# Mutations in a minibinder against an Archaeoglobales phage tail protein

Target, a phage tail protein from Archaeoglobales (possibly a single domain): MTFLYKVKDIKVFVDGVEVTGLKEVAITPKGDQDAVKPIKDWTGKTVGYSIKDDTDAEGHITVLASSPSVPHLLNLASSKKPVQVVIVAENKDAVNFSKITADDCIFSYPESKPESEEYSLEFKFIGTNFQIEA

Starting 64-residue minibinder: SEEEEEERRERLREEFLNLLEALAEFAGKDPEEYEDIAEELFEEYGDPGEFAEAIIALYEAISQ

Predicted starting complex, target first:
């Protein structure tokens, strides 16, 4: 399931820094579809659930070319520094989560988005430990 | 129209020069040292579909 959001509903933080000039963010969990496992007692009764914490993630962050975040994102792409990506709900009426995170994200150099009026850059990333909170 | 395309190219040039200043500041470098390189890159990659290539090349030149 791909999570794709426009700027008005969320805030995005990369390496603890808010991404400004944001156009969109998308993130897709990759990995075992059985991401939740029941915890059972000795009688076989379910007493809780565990969430697998090794779920990989893929995504992208698209910003305006004029964004003050472009130098930071370029540095992350060139250095391959593993960083956390955090997506926080700003308008809960428009989304069904409070927070999405992925750890150890590695960014790639950007691609141009073919827009007639706006010049945008798409930074793709791959990470791990995908988590979503309601 | 040719006037609308020239206006878009001039806006793109302004964005690229603003980015030069931001990239140089981020790297702790003097943006004036890279103006000739930036102009050359913009002339080569100034189309909207190639803008990311120009930005990457400029960043690489500044960061060494």
């Amino acid at each position: 399931m791909t999570f794709l959001y426009k700027v008005k509903d969320i805030k995005v933080f990369v390496d603890g820094v808010e991404v400004t000039g944001l156009k969109e963010v998308a993130i897709t969990p990759k990995g075992d579809q059985d991401a939740v496992k029941p915890i059972k007692d000795w009688t076989g009764k379910t007493v809780g659930y565990s969430i697998k914490d090794d779920t990989d993630a893929e995504g992208h962050i698209t910003v305006l070319a004029s964004s003050p975040s472009v130098p930071h994102l370029l540095n992350l792409a060139s250095s391959k520094k593993p960083v956390q990506v955090v997506i926080v709900a700003e308008n809960k009426d428009a989304v069904n989560f409070s927070k999405i995170t992925a750890d150890d994200c590695i960014f790639s150099y950007p691609e141009s988005k073919p827009e007639s009026e706006e010049y945008s850059l798409e930074f793709k990333f791959i990470g791990t430990n995908f988590q979503i909170e309601a | 129209s040719e006037e609308e395309e020239e206006e878009r190219r001039e806006r793109l040039r302004e964005e690229f020069l603003n980015l030069l200043e931001a990239l140089a500041e981020f790297a702790g470098k003097d943006p004036e040292e890279y103006e000739d390189i930036a102009e050359e890159l913009f002339e080569e990659y100034g189309d909207p579909g190639e803008f990311a290539e120009a930005i990457i090349a400029l960043y690489e030149a500044i960061s060494q």

The binder met the target mainly through its first and third helices. Helix 1 lay against target Val70, Pro71, His72, Asn75 and Tyr119, while helix 3 reached Ala65, Leu74, Asn75, Ser78, Leu121 and the stretch from Tyr109 to Ser112. Throughout, mutations refer to the binder, and residues numbered 65 or higher belong to the target. All structures and binding outcomes were computed rather than measured. Each design was built on, and compared with, the best design so far.

## A52M and Y59L

In helix 3, Ala52 had packed against target Glu111 and Ser112. Tyr59 had rested on Leu74 and hydrogen-bonded to Asn75 and Ser78. The design ranked far lower, with no reliable bound pose. Leucine cannot make those hydrogen bonds and methionine may have crowded its site, but the effects could not be separated.

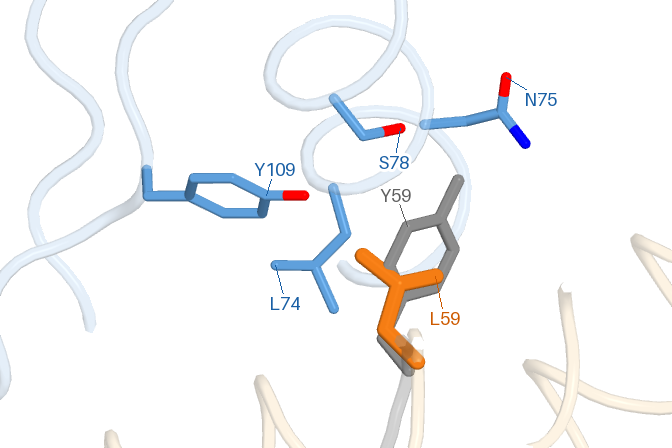
Y59L near target Leu74, Asn75, Ser78 and Tyr109, with the old side chain gray, the new one orange and target residues blue. These views use one predicted model apiece and draw its polar contacts as dashes; some don't hold up in repeat predictions, and the text doesn't count them.

## F26H, A52T and E60Q

Phe26, in helix 1, had covered target Pro71, His72 and Asn75, Ala52 had sat against Glu111 and Ser112, and Glu60 had hydrogen-bonded to Tyr109. Computed binding went down. Thr52 added contacts with Pro110 and Leu121 but lost the backbone hydrogen bond to Ser112. His26 no longer reached His72, and Gln60 only grazed Tyr109. These losses plausibly outweighed the added packing.

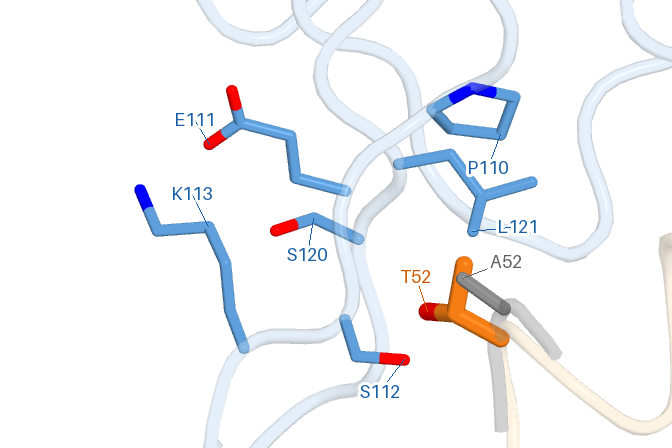
A52T beside target Pro110, Glu111, Ser112 and Leu121.

## Y59F

This mutation removed only the hydroxyl of Tyr59, which had hydrogen-bonded to target Asn75 and Ser78. It was predicted to destabilize the complex severely, and no dependable pose emerged. Because the ring remained, the hydroxyl's bonds were probably central to holding helix 3 in place.

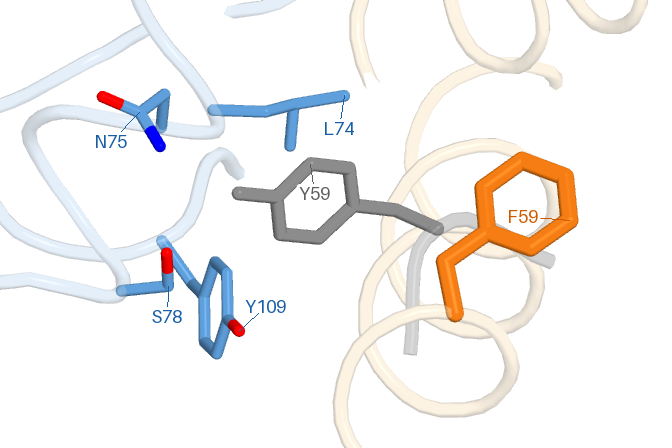
Y59F overlaid on the earlier pose, near target Leu74, Asn75 and Ser78.

## F26Y

A hydroxyl was added to Phe26, whose ring had lain on target Pro71, His72 and Asn75. The predicted effect was positive, and the mutation was carried forward. Tyr26 touched the same residues, so the contacts did not explain the gain, although a hydroxyl may suit this partly polar patch.

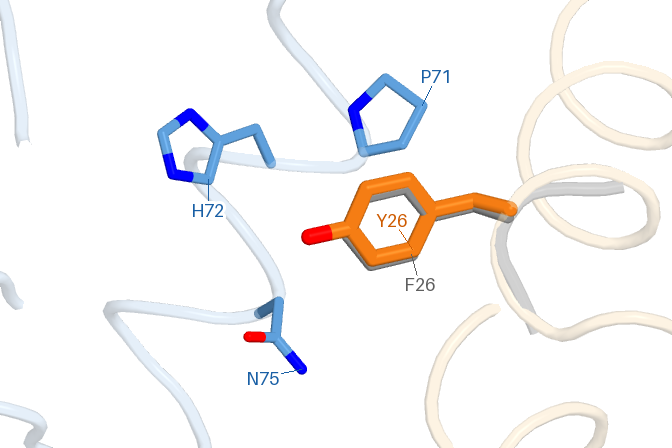
F26Y against target Pro71, His72 and Asn75.

## L19Q and A22L

In helix 1, Leu19 had packed on target Val70, and Ala22 had just reached Pro71. The pair was predicted to boost binding greatly, and both were kept. Gln19 retained the Val70 contact and hydrogen-bonded to the backbone of Ala65 and Ser67, while Leu22 lightly touched Ser66 through Pro68 and Pro71. An amide can satisfy exposed loop backbone as leucine cannot, which probably helped, though neither mutation was tested alone.

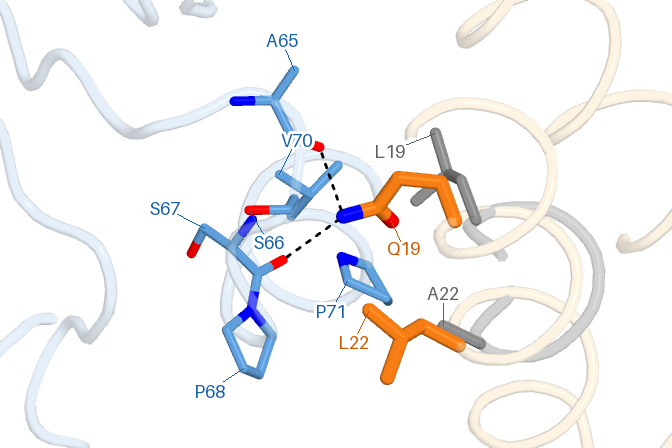
L19Q and A22L along target Ala65 to Pro68, Val70 and Pro71.

## G49V and I56N

Gly49, in the loop before helix 3, had skimmed target Ser112 and Pro114, and Ile56 had packed on Tyr109 and Pro110. Computed binding fell sharply, leaving no credible pose. Asparagine may have been too polar for those two rings, or valine may have strained the loop.

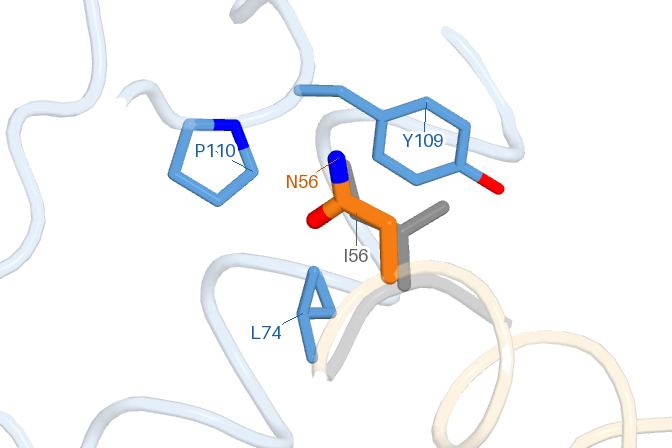
I56N overlaid on the earlier pose, near target Leu74, Tyr109 and Pro110.

## L12R

Leu12, in helix 1, had leaned on target Tyr119. With arginine there, predicted binding was essentially unchanged, and the design was not adopted. Arg12 kept that contact and formed a salt bridge with Glu115, which may have been too exposed to water to add much.

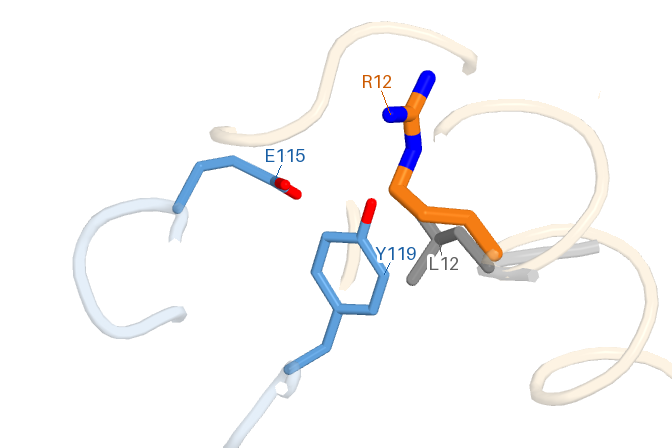
L12R with target Glu115 and Tyr119.

## F51L

Phe51, in helix 3, had packed on target Ala65, with its backbone hydrogen-bonded to Ser112. The design ranked about level, so phenylalanine stayed. Leu51 preserved the backbone bond and packed on Tyr119 instead, suggesting that another moderately sized hydrophobic residue could serve here.

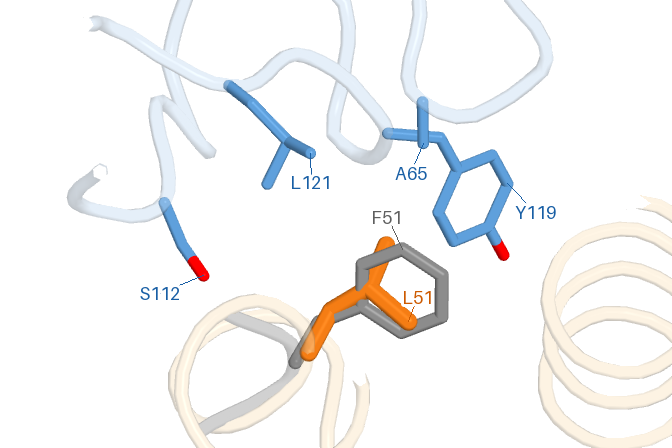
F51L among target Ala65, Ser112, Tyr119 and Leu121.

## N18T, F51R and A52Y

Asn18, in helix 1, had brushed target Ser66, Phe51 had contacted Ala65 and Ser112, and Ala52 had lain against Pro110 through Ser112. These mutations were predicted to diminish binding greatly. Tyr52 hydrogen-bonded to the Glu111 backbone, but neither Thr18 nor Arg51 held a stable contact, and Tyr59 lost its packing on Asn75. A charge at hydrophobic position 51 and added bulk at 52 were both plausible causes.

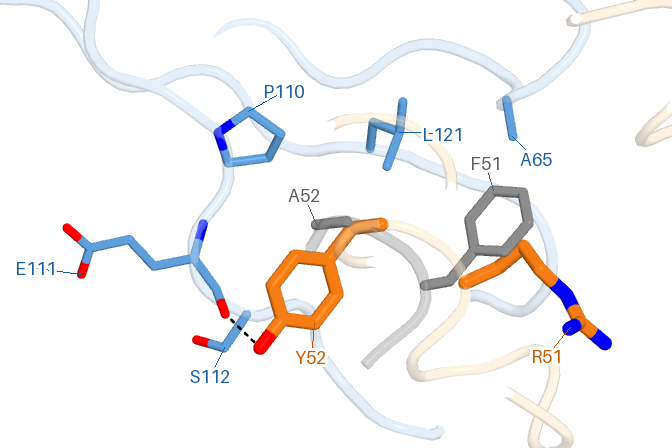
A52Y and F51R near target Ala65, Pro110 to Ser112 and Leu121.

## L12R, E15Q and N18I

Along helix 1, Leu12 had packed on target Tyr119, while Glu15 had only grazed Ala65 and Tyr119, and Asn18 had grazed Ser66. The combination was predicted to stabilize the complex and became the best design so far. Gln15 packed on Ala65, Ser66 and Tyr119 and hydrogen-bonded to the Tyr119 backbone. Ile18 settled on Ser66, and Arg12 stayed on Tyr119. Elsewhere, Phe51 gained contact with Tyr119 and Ile55 with Leu121. Since L12R alone had been neutral, the gain probably involved the closer fit at 15 and 18.

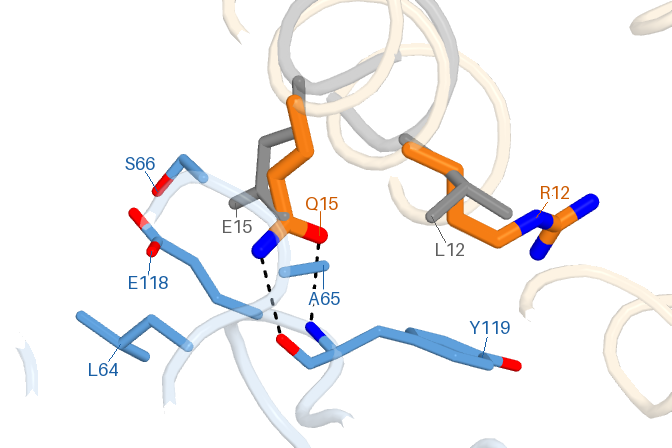
E15Q and L12R beside target Ala65, Ser66, Glu118 and Tyr119.

## F51W

Phe51 had been lying between target Ala65 and Tyr119. With tryptophan in its place, the design ranked lower. Trp51 packed on Ala65 and Leu121, while binder Gln15 lost its contacts with Ala65 and Tyr119, including the hydrogen bond. The larger ring apparently disturbed its neighbor on helix 1.

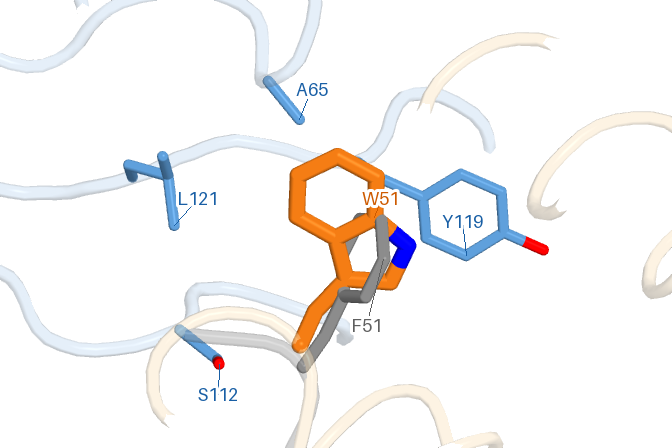
F51W among target Ala65, Ser112, Tyr119 and Leu121.

## Y26L and F51Y

Tyr26 had spanned target Pro71, His72 and Asn75, and Phe51 had touched Ala65 and Tyr119. The predicted effect was strongly negative. Leu26 reached only Pro71. Tyr51, like tryptophan, contacted Leu121 instead of Tyr119, and binder Gln15 again lost its hydrogen bond, as did Arg11 its bond to the Glu117 backbone. Reduced coverage at 26 and crowding at 51 may both have contributed.

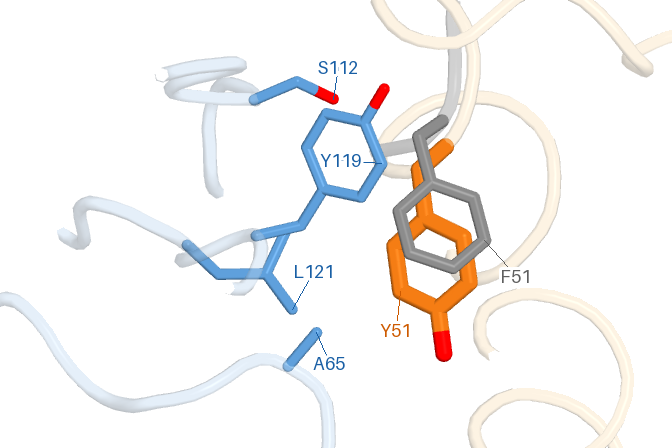
F51Y near target Ala65, Ser112, Tyr119 and Leu121.

## L22Q, I55M and Y59N

Leu22 had packed on target Pro68 and Pro71, Ile55 on Leu121, and Tyr59 on Leu74, Asn75 and Ser78. Computed binding dropped steeply. Gln22 kept both prolines and bonded to the Ser66 backbone, but Met55 made only glancing contacts. Asn59 touched just Leu74, and Glu60 lost its bond to Tyr109. Asparagine, though polar, was probably too short to replace the tyrosine's hydrogen bonds.

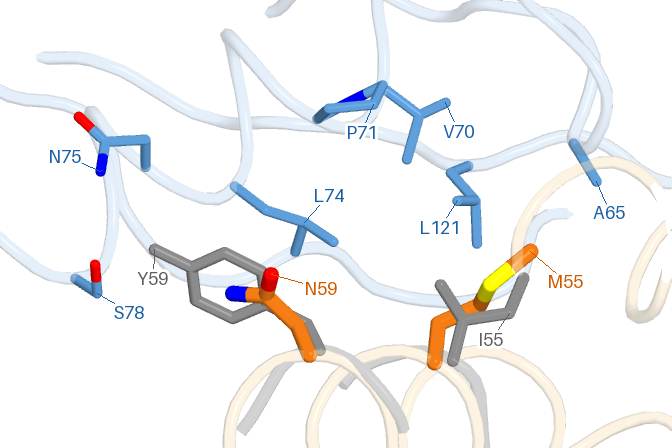
Y59N and I55M near target Ala65, Leu74, Asn75, Ser78 and Leu121.

## R8S and F51Q

Arg8, in helix 1, had scarcely reached target Ser116, whereas Phe51 had packed on Ala65 and Tyr119. The design ranked much lower and yielded no trustworthy pose. Losing the hydrophobic residue at 51 seemed the likelier cause, although R8S was not tested separately.

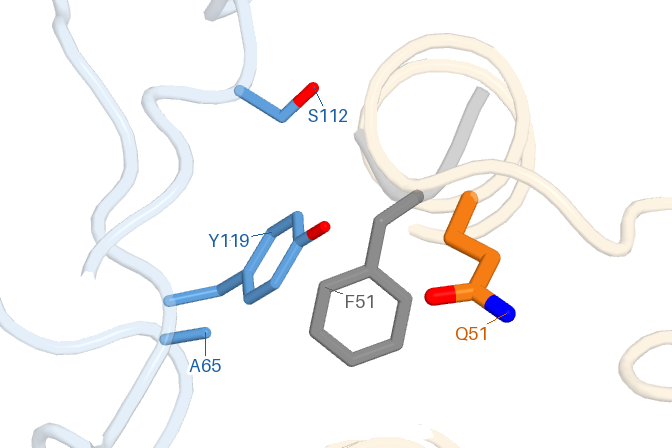
F51Q overlaid on the earlier pose, near target Ala65, Ser112 and Tyr119.

## R12M

Arg12 had rested on target Tyr119. Methionine left computed binding about where it was, and arginine was retained. Met12 made the same contact, suggesting that a stretch of aliphatic side chain mattered more here than charge.

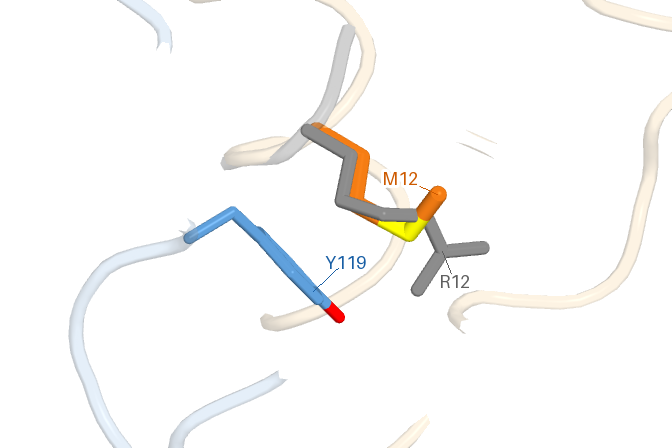
R12M against target Tyr119.

## Y59V

Valine replaced Tyr59, which had packed on target Leu74 and bonded to Asn75 and Ser78. The mutation was predicted to destabilize the complex markedly. Val59 hardly reached Leu74, and distant contacts also lapsed, including the Gln15 hydrogen bond. The tyrosine therefore seemed to position the whole binder.

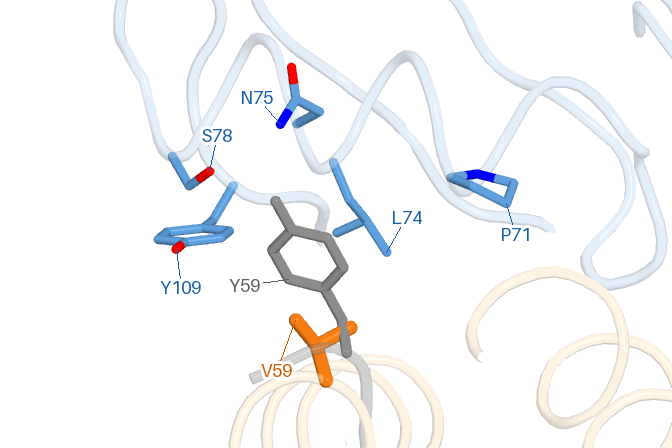
Y59V near target Pro71, Leu74, Asn75, Ser78 and Tyr109.

## R12L and Q19G

Arg12 had packed on target Tyr119, and Gln19 had touched Val70 while bonding to the backbone of Ala65 and Ser67. Predicted binding went down sharply. Leu12 still lay on Tyr119, but Gly19 made no lasting contact. As leucine and arginine had been interchangeable at 12, Q19G was the probable cause, removing both hydrogen bonds and perhaps weakening the helix.

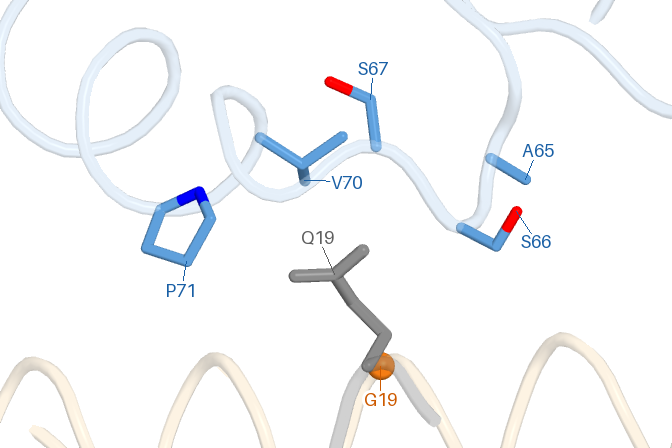
Q19G beside target Ala65, Ser66, Ser67, Val70 and Pro71.

## Final design

The best design overall carried L12R, E15Q, N18I, L19Q, A22L and F26Y, all in helix 1. It ranked far higher than the start and had a confidently predicted interface.

Final sequence: SEEEEEERRERRREQFLIQLELLAEYAGKDPEEYEDIAEELFEEYGDPGEFAEAIIALYEAISQ

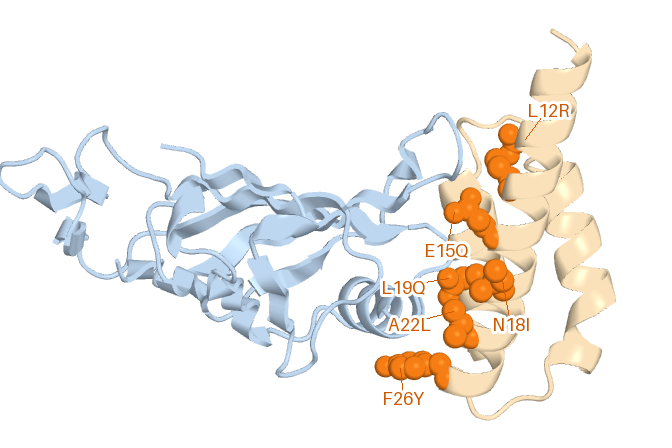
The final complex, with the target pale blue, the binder pale orange and mutated side chains as orange spheres.

## What the predictions favored

On helix 3, the predictions favored tyrosine at binder position 59, with its ring on target Leu74 and its hydroxyl reaching Asn75 and Ser78. Every design replacing it ranked far lower, even with phenylalanine. Position 51, by Ala65 and Tyr119, suited phenylalanine or leucine, whereas designs with larger or polar residues there ranked lower. Ala52, Ile55, Ile56 and Glu60, along with Gly49 in the preceding loop, appeared best left alone, though they were changed only in combinations.

On helix 1, the predictions favored glutamines at 15 and 19 to hydrogen-bond with the target backbone at Tyr119, Ala65 and Ser67. These were accompanied by hydrophobic residues at 18 and 22 against the Ser66 to Pro71 stretch, and by tyrosine at 26 over Pro71, His72 and Asn75. Position 12 accepted leucine, arginine or methionine against Tyr119. The changes to avoid were those that removed the hydrogen bonds at 59 or 19, shrank the ring at 26, or put bulk or polarity at 51.